Researcher: The target is a DUF3558 domain-containing protein from Amycolatopsis.

Target sequence: MDPCALLGPGDRSSAGLNVLGVPKEINGARACDWTVPATFGVTITVDERHGLRDLEIERKTATKTKVGDRDALKVSDKKAADGTCAVLLGMGEKASVQIDVSNTNFTDTPLACERAVTVAGLAEPKLP

Starting minibinder sequence: NEEEEIEEFERLLEEFQELQEKGMSRKEFKKQFKKIKEAYKKLKAKGGTEESLSEDLEYELAFIQRQVIFLKRTYSSEEEQ

Folding the sequences together gives this model.
Amino acid sequence: MDPCALLGPGDRSSAGLNVLGVPKEINGARACDWTVPATFGVTITVDERHGLRDLEIERKTATKTKVGDRDALKVSDKKAADGTCAVLLGMGEKASVQIDVSNTNFTDTPLACERAVTVAGLAEPKLP
Amino acid sequence: NEEEEIEEFERLLEEFQELQEKGMSRKEFKKQFKKIKEAYKKLKAKGGTEESLSEDLEYELAFIQRQVIFLKRTYSSEEEQ
């Protein structure tokens, strides 16, 4: 699965990502990075080795949620308040798609979460 | 000394990528990430140093931050091997 294909041109516009995705690899997992200078960035990673239950997540940082009918987790460290937030989408019991957002100024964690939720809603319909 | 702090930060990012390509243990990963965080905090402590970083360095930093967050969620399964 190509992570860069999860956000089409219209999706990028809707998410405020007026840049092209750059393919990356993180520890053997395929990823795509969109970074808007001086504003924020998004990385989508397709993790075929970890379902949501396999991830090491501090319980206090995670909220169970749904994206459509799909099981998901929203993860932010409210104590650190560092302008980062993730939405982790289940893809069967042994795989996940992980969306990480960071604001360039390292502040406004609620905005980072809003951005992560938006991207997740745009990407989820393209997952099996 | 801001230029020296930027150079130290660049060196730490390069070292992190080199070690990751060779394979890092979870213990080495935590050590290297702590160094990067501390160096970045020094750059940010003055509140206006973001304009002194090149655009390429800002992209590297942003991606590495998200890369590190992902790795923290998944790294323990690698160490079982």

Modeller: Every binding outcome here is computed from predicted structures, so neither structures nor outcomes are measured.

Researcher: What do the binder substitutions F63L, R66E and R73Y do?

Modeller: Predicted affinity is far lower, so the starting design remains the current lead. The variant cannot be placed reliably on the target. In the lead's third helix, Phe63 rests against target Lys24, Ile26 and Asp33, while binder Arg66 and Arg73 form salt bridges with target Asp33 and Asp100, respectively. A glutamate facing those acids is plausibly repelled, though all three substitutions could contribute.

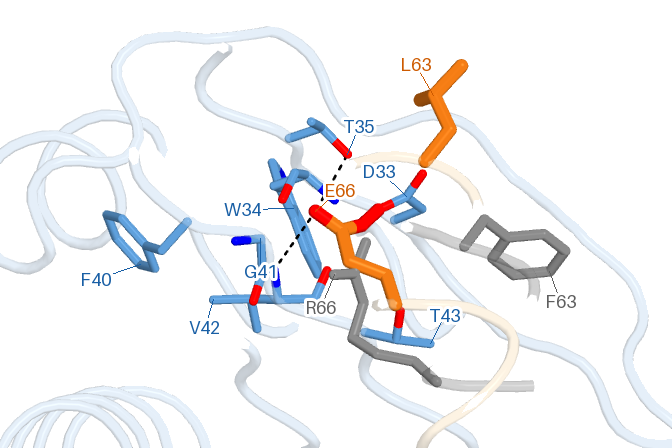
R66E and F63L, with old side chains gray, new ones orange, and target residues including Asp33, Thr35 and Thr43 blue. Here and below, any dashes link polar atoms that lie close in one sampled model; only those that persist from model to model count as bonds in the text.

Researcher: What about E51S with E78K?

Modeller: The pair is predicted to be neutral and is not kept. Both positions lie in binder loops and make no persistent target contact before or after, which may be why even a charge reversal matters little.

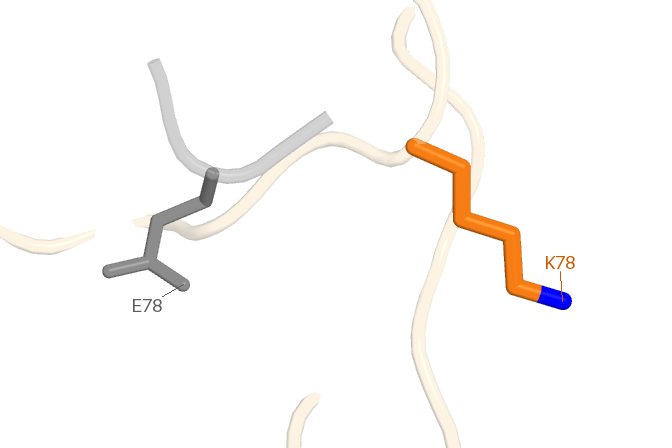
E78K, with the old binder overlaid on the new pose and no target residue near enough to draw.

Researcher: How do E50D and R73M fare?

Modeller: Predicted affinity is about the same, so the lead stands. Binder loop position 50 stays out of the interface. Met73 gives up arginine's salt bridge to target Asp100 and hydrogen bond to Gln98, but keeps the backbone hydrogen bond with target Glu56 and lies against Ile57, Val75 and Leu88. This suggests that a long, flexible chain reaching that hydrophobic patch can stand in for the charged one.

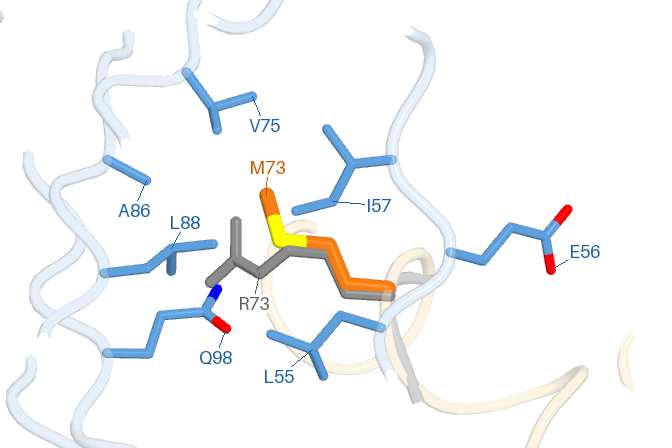
R73M with target Glu56, Ile57, Val75, Leu88 and Gln98.

Researcher: And Q65L, F70L and R73L together?

Modeller: They are expected to hurt and are dropped. No dependable bound arrangement emerges. In the lead, Gln65 meets target Phe106, and binder Phe70 covers target Ile26, Thr45, Asp47 and Gln98. Leucine may lack the breadth of Phe70 or the reach of Arg73, but the effects cannot be separated.

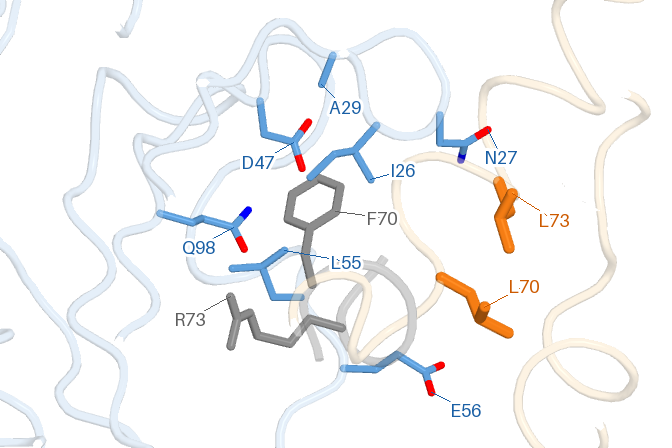
R73L and F70L overlaid on the earlier design's pose, with target Ile26, Asp47, Glu56 and Gln98.

Researcher: What happens with F29M and A62G?

Modeller: Predicted affinity is much higher, and this variant becomes the current lead. Binder position 29, in helix 2, has no lasting target contact as either residue. In helix 3, Ala62 grazes target Thr35 and Ser102, and Gly62 grazes only the latter. These contacts don't explain the gain. Removing a methyl group might let the helix settle against the target's strands, but neither substitution is tested alone.

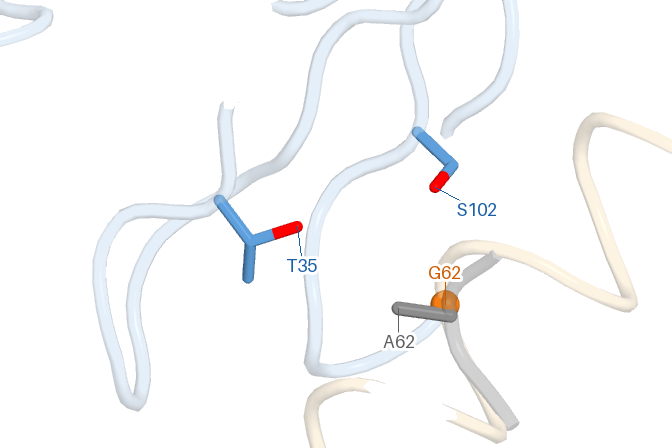
A62G with target Thr35 and Ser102.

Researcher: What comes of Q67N and R73Q?

Modeller: By the model, that variant is far less likely to bind, and it is set aside. Binder Asn67 still touches target Ile26, as glutamine did. Binder Gln73, however, only skims the region around target Ile57, without arginine's hydrogen bonds or salt bridge. It probably loses the charge without supplying methionine's hydrophobic contact in return.

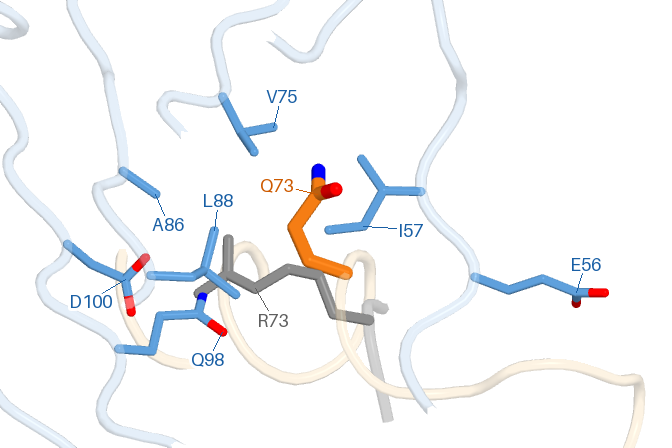
R73Q with target Glu56, Ile57, Leu88, Gln98 and Asp100.

Researcher: How about R66Y with S76N?

Modeller: The pair is predicted to be strongly deleterious, so the lead is unchanged. Binder Arg66 pairs with target Asp33 and hydrogen-bonds to Thr35, Thr43 and Ser102. Tyrosine instead contacts target Ile26 and Thr43 and bonds to Thr45. A lone hydroxyl seems a poor replacement for the charged, branching guanidinium group, even with a new backbone hydrogen bond between binder loop residue Asn76 and target Glu56.

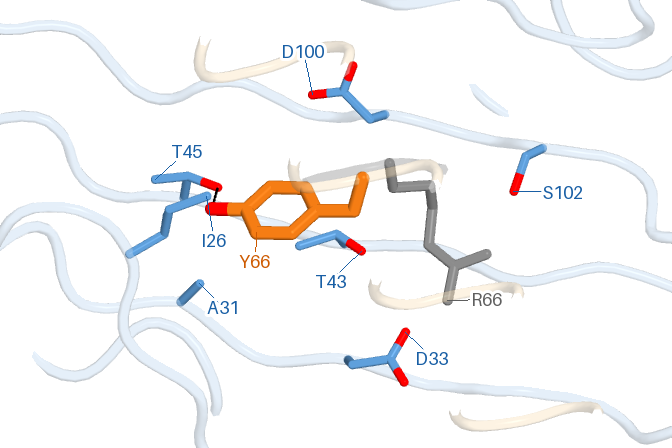
R66Y with target Ile26, Asp33, Thr43, Thr45 and Ser102.

Researcher: What is the prediction for F63Y, R66W and L71D?

Modeller: Much lower affinity, and none is retained. The bound position is too uncertain to read new contacts. Tryptophan cannot reproduce the salt bridge of binder Arg66, and aspartate puts a charge where binder Leu71 met target Ile26 and Asn27. Either could be costly, and the share of F63Y is unknown.

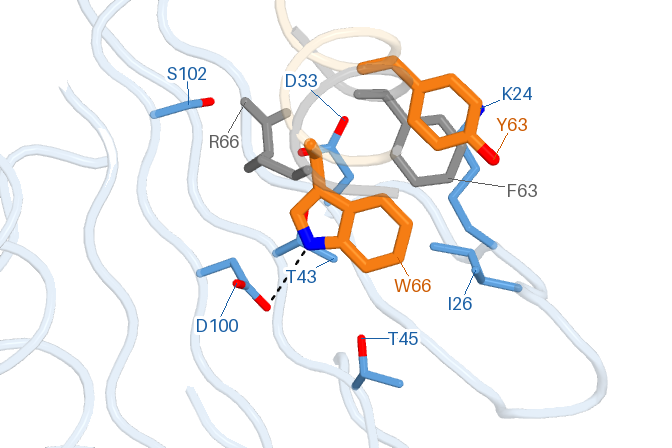
R66W and F63Y with target Lys24, Ile26, Asp33 and Thr43.

Researcher: And G62S with F63H?

Modeller: Predicted affinity is lower, so the lead stays. Binder Ser62 brushes target Thr35, Gly41 and Thr104 in addition to Ser102. Binder His63 gains a hydrogen bond to target Asp33 and leaves Ile26. Crowding at 62 or a smaller, more polar ring at 63 could be responsible, but the contacts don't settle which.

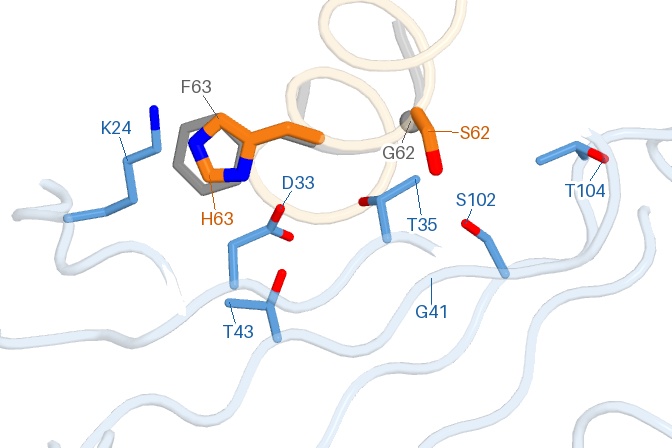
F63H and G62S with target Lys24, Asp33, Thr35 and Ser102.

Researcher: What do F63H, R66Q and E78N give?

Modeller: They are expected to hurt greatly and are discarded. Binder His63 hydrogen-bonds to target Asp33 and Thr35, and binder Asn78 to target Asn27. Yet binder Gln66 reaches only target Gly41 and Ser102, and the salt bridge is gone. New hydrogen bonds elsewhere apparently cannot make up for arginine's network.

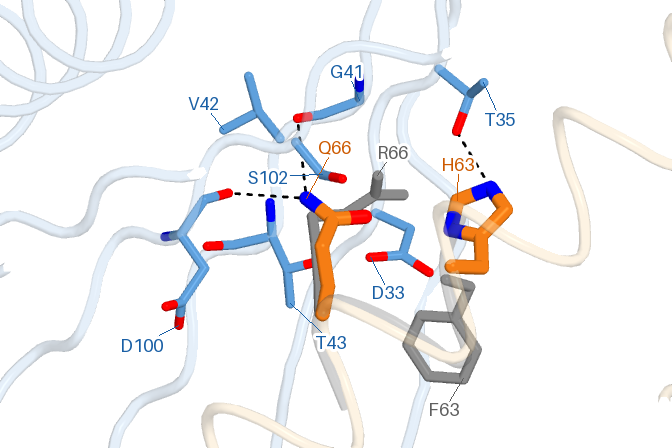
R66Q and F63H with target Asp33, Thr35, Gly41 and Ser102.

Researcher: How does the variant with E58Q, Y59D and T74L compare?

Modeller: It is about as likely to bind as the lead, by the model, and is not adopted. Binder position 58 remains marginal. Asp59 keeps tyrosine's contact with target Thr35, adding Pro37 and a hydrogen bond to the Ala38 backbone. Binder Leu74 retains target His50 and adds Asn27, while binder Phe70 loses target Asp47. These outer parts of helix 3 seem tolerant.

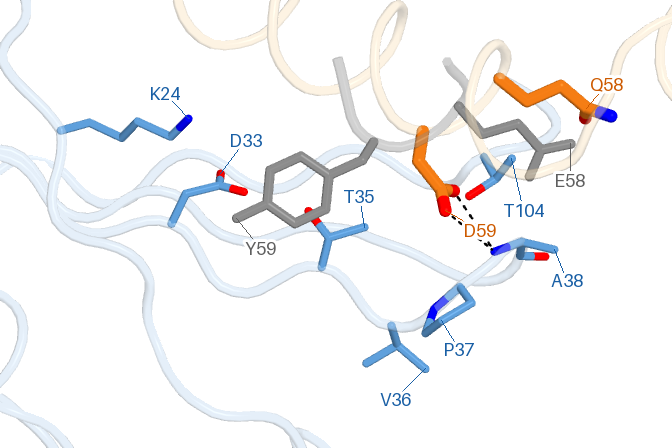
Y59D and E58Q with target Thr35, Pro37, Ala38 and Thr104.

Researcher: What about E58T and R66Y?

Modeller: Predicted affinity is far lower, and the lead holds. Binder Thr58 makes fuller contact than glutamate did, against target Pro37 and Ala38, and helix 2 gains contacts with target Asn105 and Phe106. But binder Tyr66 again trades arginine's polar network for a bond to target Thr45. Large losses with different partners point to R66Y as the likely cause.

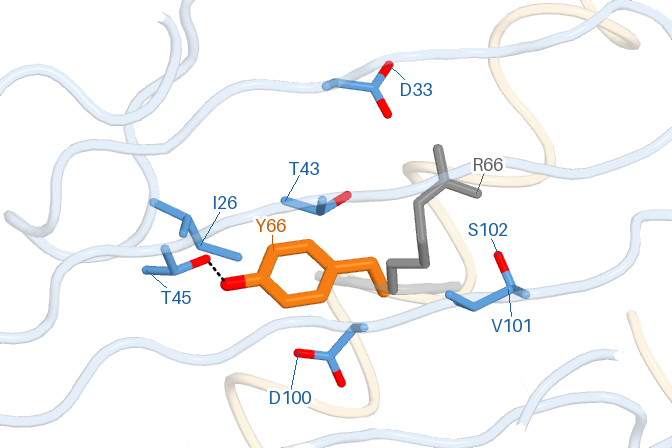
R66Y with target Ile26, Asp33, Thr43, Thr45 and Asp100.

Researcher: And E55D with K72R?

Modeller: These are predicted to be neutral and are left out. The shorter Asp55 loosens the binder's contact with target Pro37, while binder position 72 only brushes target Glu56 as either residue. Both preserve charge at the rim of the interface, which probably limits their effect.

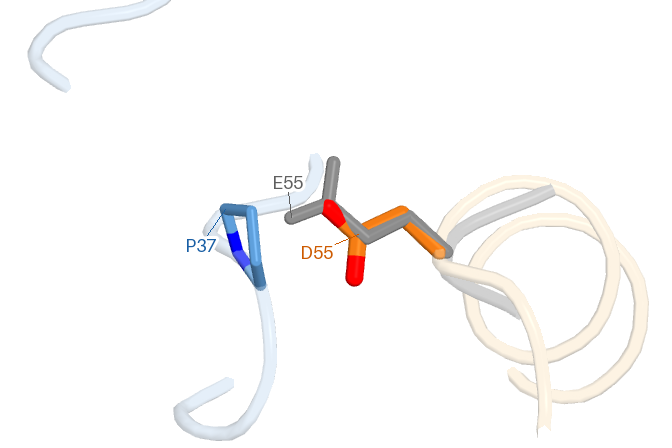
E55D with target Pro37.

Researcher: What follows from E55L, R73Y and T74L?

Modeller: The model makes this variant much less likely to bind, so it is not carried forward. The new leucines maintain contact with target Pro37 and His50. Binder Tyr73 keeps the backbone bond to target Glu56 and touches Ile57 and Val75, but loses Leu88, the Gln98 hydrogen bond and the Asp100 salt bridge. Since T74L is tolerated in an earlier variant, a rigid ring at 73 is the likelier problem, though E55L may contribute.

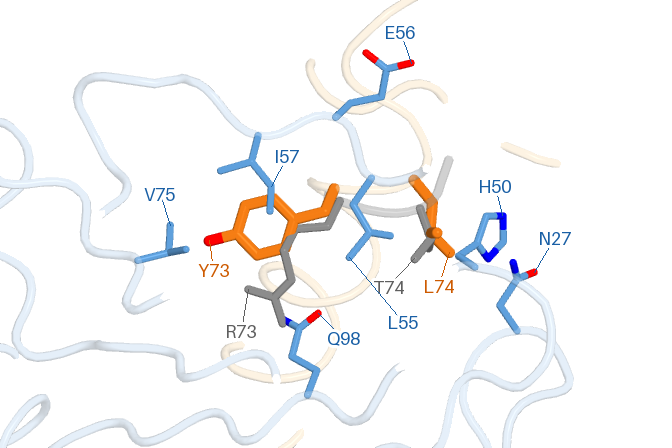
R73Y and T74L with target His50, Glu56, Ile57, Val75 and Gln98.

Researcher: How do Y40K, F70E and R73I turn out?

Modeller: They are predicted to be highly deleterious and are not kept. Binder Glu70 holds only target Ile26 out of the surface phenylalanine covered, perhaps because target Asp47 repels it. Binder Ile73 retains hydrophobic contacts but none of arginine's polar bonds, and its neighbours Leu71 and Thr74 lose their target contacts. Binder Lys40 still meets target Phe106 and adds a bond to the Thr104 backbone, so the damage seems to lie toward the end of helix 3.

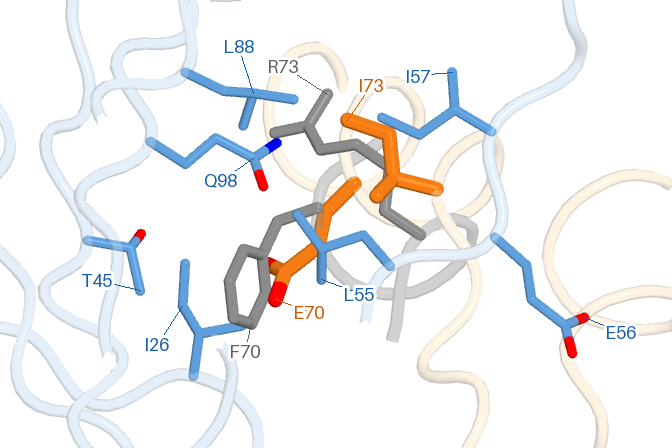
R73I and F70E with target Ile26, Thr45, Ile57, Leu88 and Gln98.

Researcher: What about Q20F, F63Y and Q65V?

Modeller: Together they are expected to help greatly, and the variant becomes the current lead. Binder Gln20, in helix 1, had no stable contact, whereas Phe20 lies against target Ile26 and Asn27. Binder Tyr63 keeps target Lys24 and Asp33 but leaves Ile26, and binder Val65 offers target Phe106 a nonpolar partner in place of glutamine. Binder Glu58 and Tyr59 also gain hydrogen bonds to the target's Ala38 backbone and Lys24, respectively. Added hydrophobic burial is a plausible reason, but no single substitution can be credited.

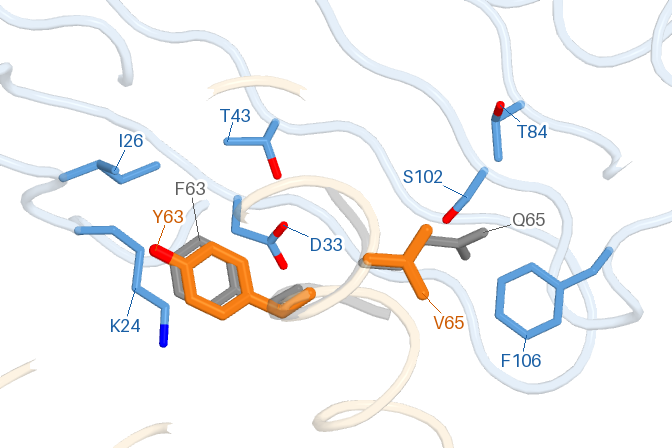
F63Y and Q65V with target Lys24, Ile26, Asp33 and Phe106.

Researcher: What do F20L and R66I do?

Modeller: Predicted affinity is much lower, leaving the lead in place. Binder Leu20 no longer holds target Ile26 and Asn27. Binder Ile66 touches target Thr43 and Asp100, but its side chain can form neither salt bridges nor hydrogen bonds. Both losses may count.

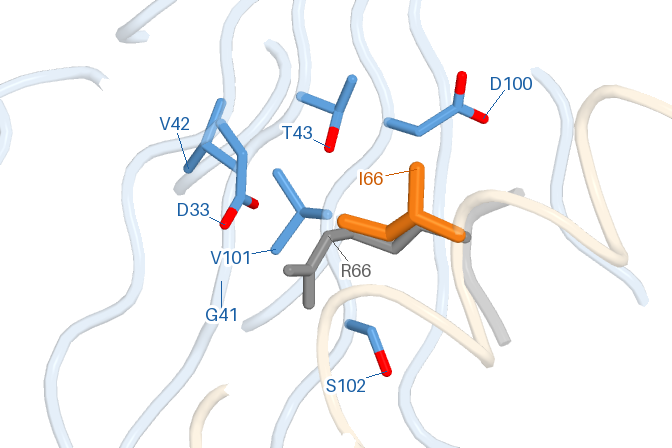
R66I with target Asp33, Thr43, Asp100 and Ser102.

Researcher: And E50V with Q81N?

Modeller: Predicted affinity is essentially unchanged, and the lead stays. Both are binder loop positions that don't regularly meet the target in either form, so there is probably little to gain or lose.

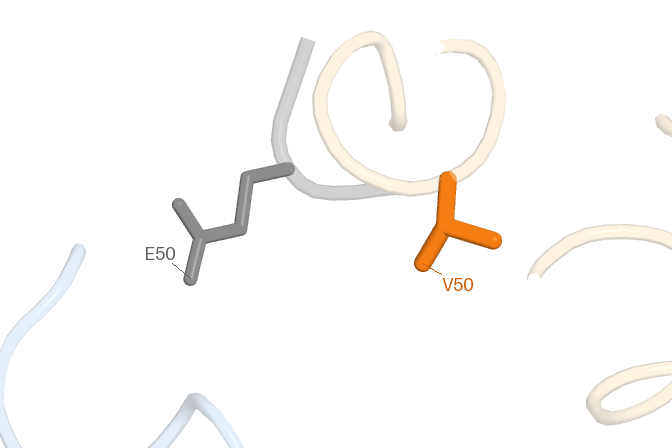
E50V, with the old binder overlaid on the new pose and no target residue within drawing range.

Researcher: How do E55A, L61V and R66E fare?

Modeller: The variant is far less likely to bind, by the model, and is dropped. It has no trustworthy placement on the target. The lead's Glu55 and Leu61 touch target Pro37 and Phe106, respectively, and smaller residues could weaken those contacts. The stronger suspect is again a negative charge at binder position 66, facing target Asp33 and Asp100.

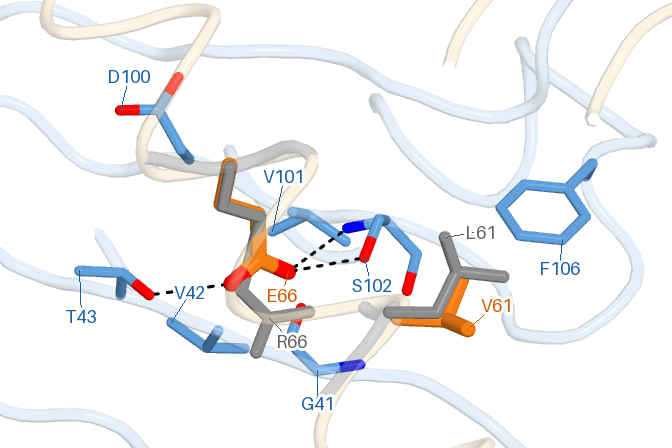
R66E and L61V with target Thr43, Asp100, Ser102 and Phe106.

Researcher: Which design is best overall?

Modeller: The one carrying Q20F, F29M, A62G, F63Y and Q65V. Its predicted affinity is far higher than the starting design's, and its interface is modelled with confidence.

Final sequence: NEEEEIEEFERLLEEFQELFEKGMSRKEMKKQFKKIKEAYKKLKAKGGTEESLSEDLEYELGYIVRQVIFLKRTYSSEEEQ

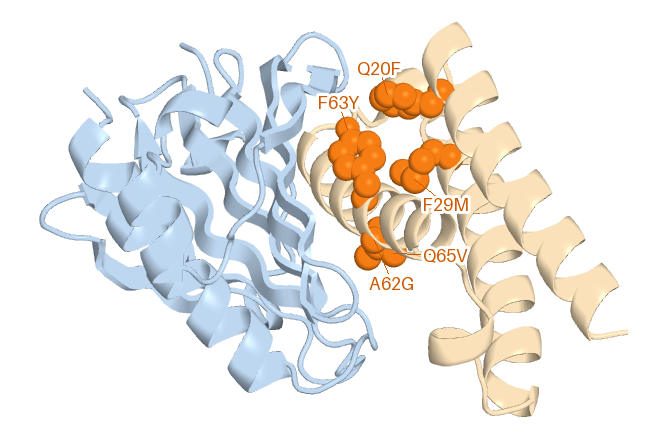
The whole final complex, with the target pale blue, the binder pale orange and side chains that differ from the start as orange spheres.

Researcher: What does this target want from a binder?

Modeller: The predictions favor a helix laid across the target's strands and anchored by binder Arg66, which engages target Asp33, Thr35, Thr43 and Ser102. Every variant replacing it fares far worse, although each carries other substitutions too. Binder position 73 appears to need a long, flexible chain, arginine or methionine, against target Ile57 and Leu88, with its backbone bonded to target Glu56. Between them, phenylalanine is favored at 70, spanning target Ile26, Thr45 and Gln98.

Around that core, the favored binder residues come as sets: Gly62 with Met29, and Phe20 with Tyr63 and Val65. The latter set puts aromatic rings by target Ile26 and Lys24, and a nonpolar side chain on target Phe106, which binder Tyr40 and Leu61 also touch.

The predictions argue against acidic, aromatic or shorter residues at binder position 66, and against tyrosine, glutamine, leucine or isoleucine at 73. Less certainly, they disfavor acids at 70 and 71 and histidine at 63. Loop substitutions away from the target offer little, and extra contacts at the rim don't appear to repay a disrupted core.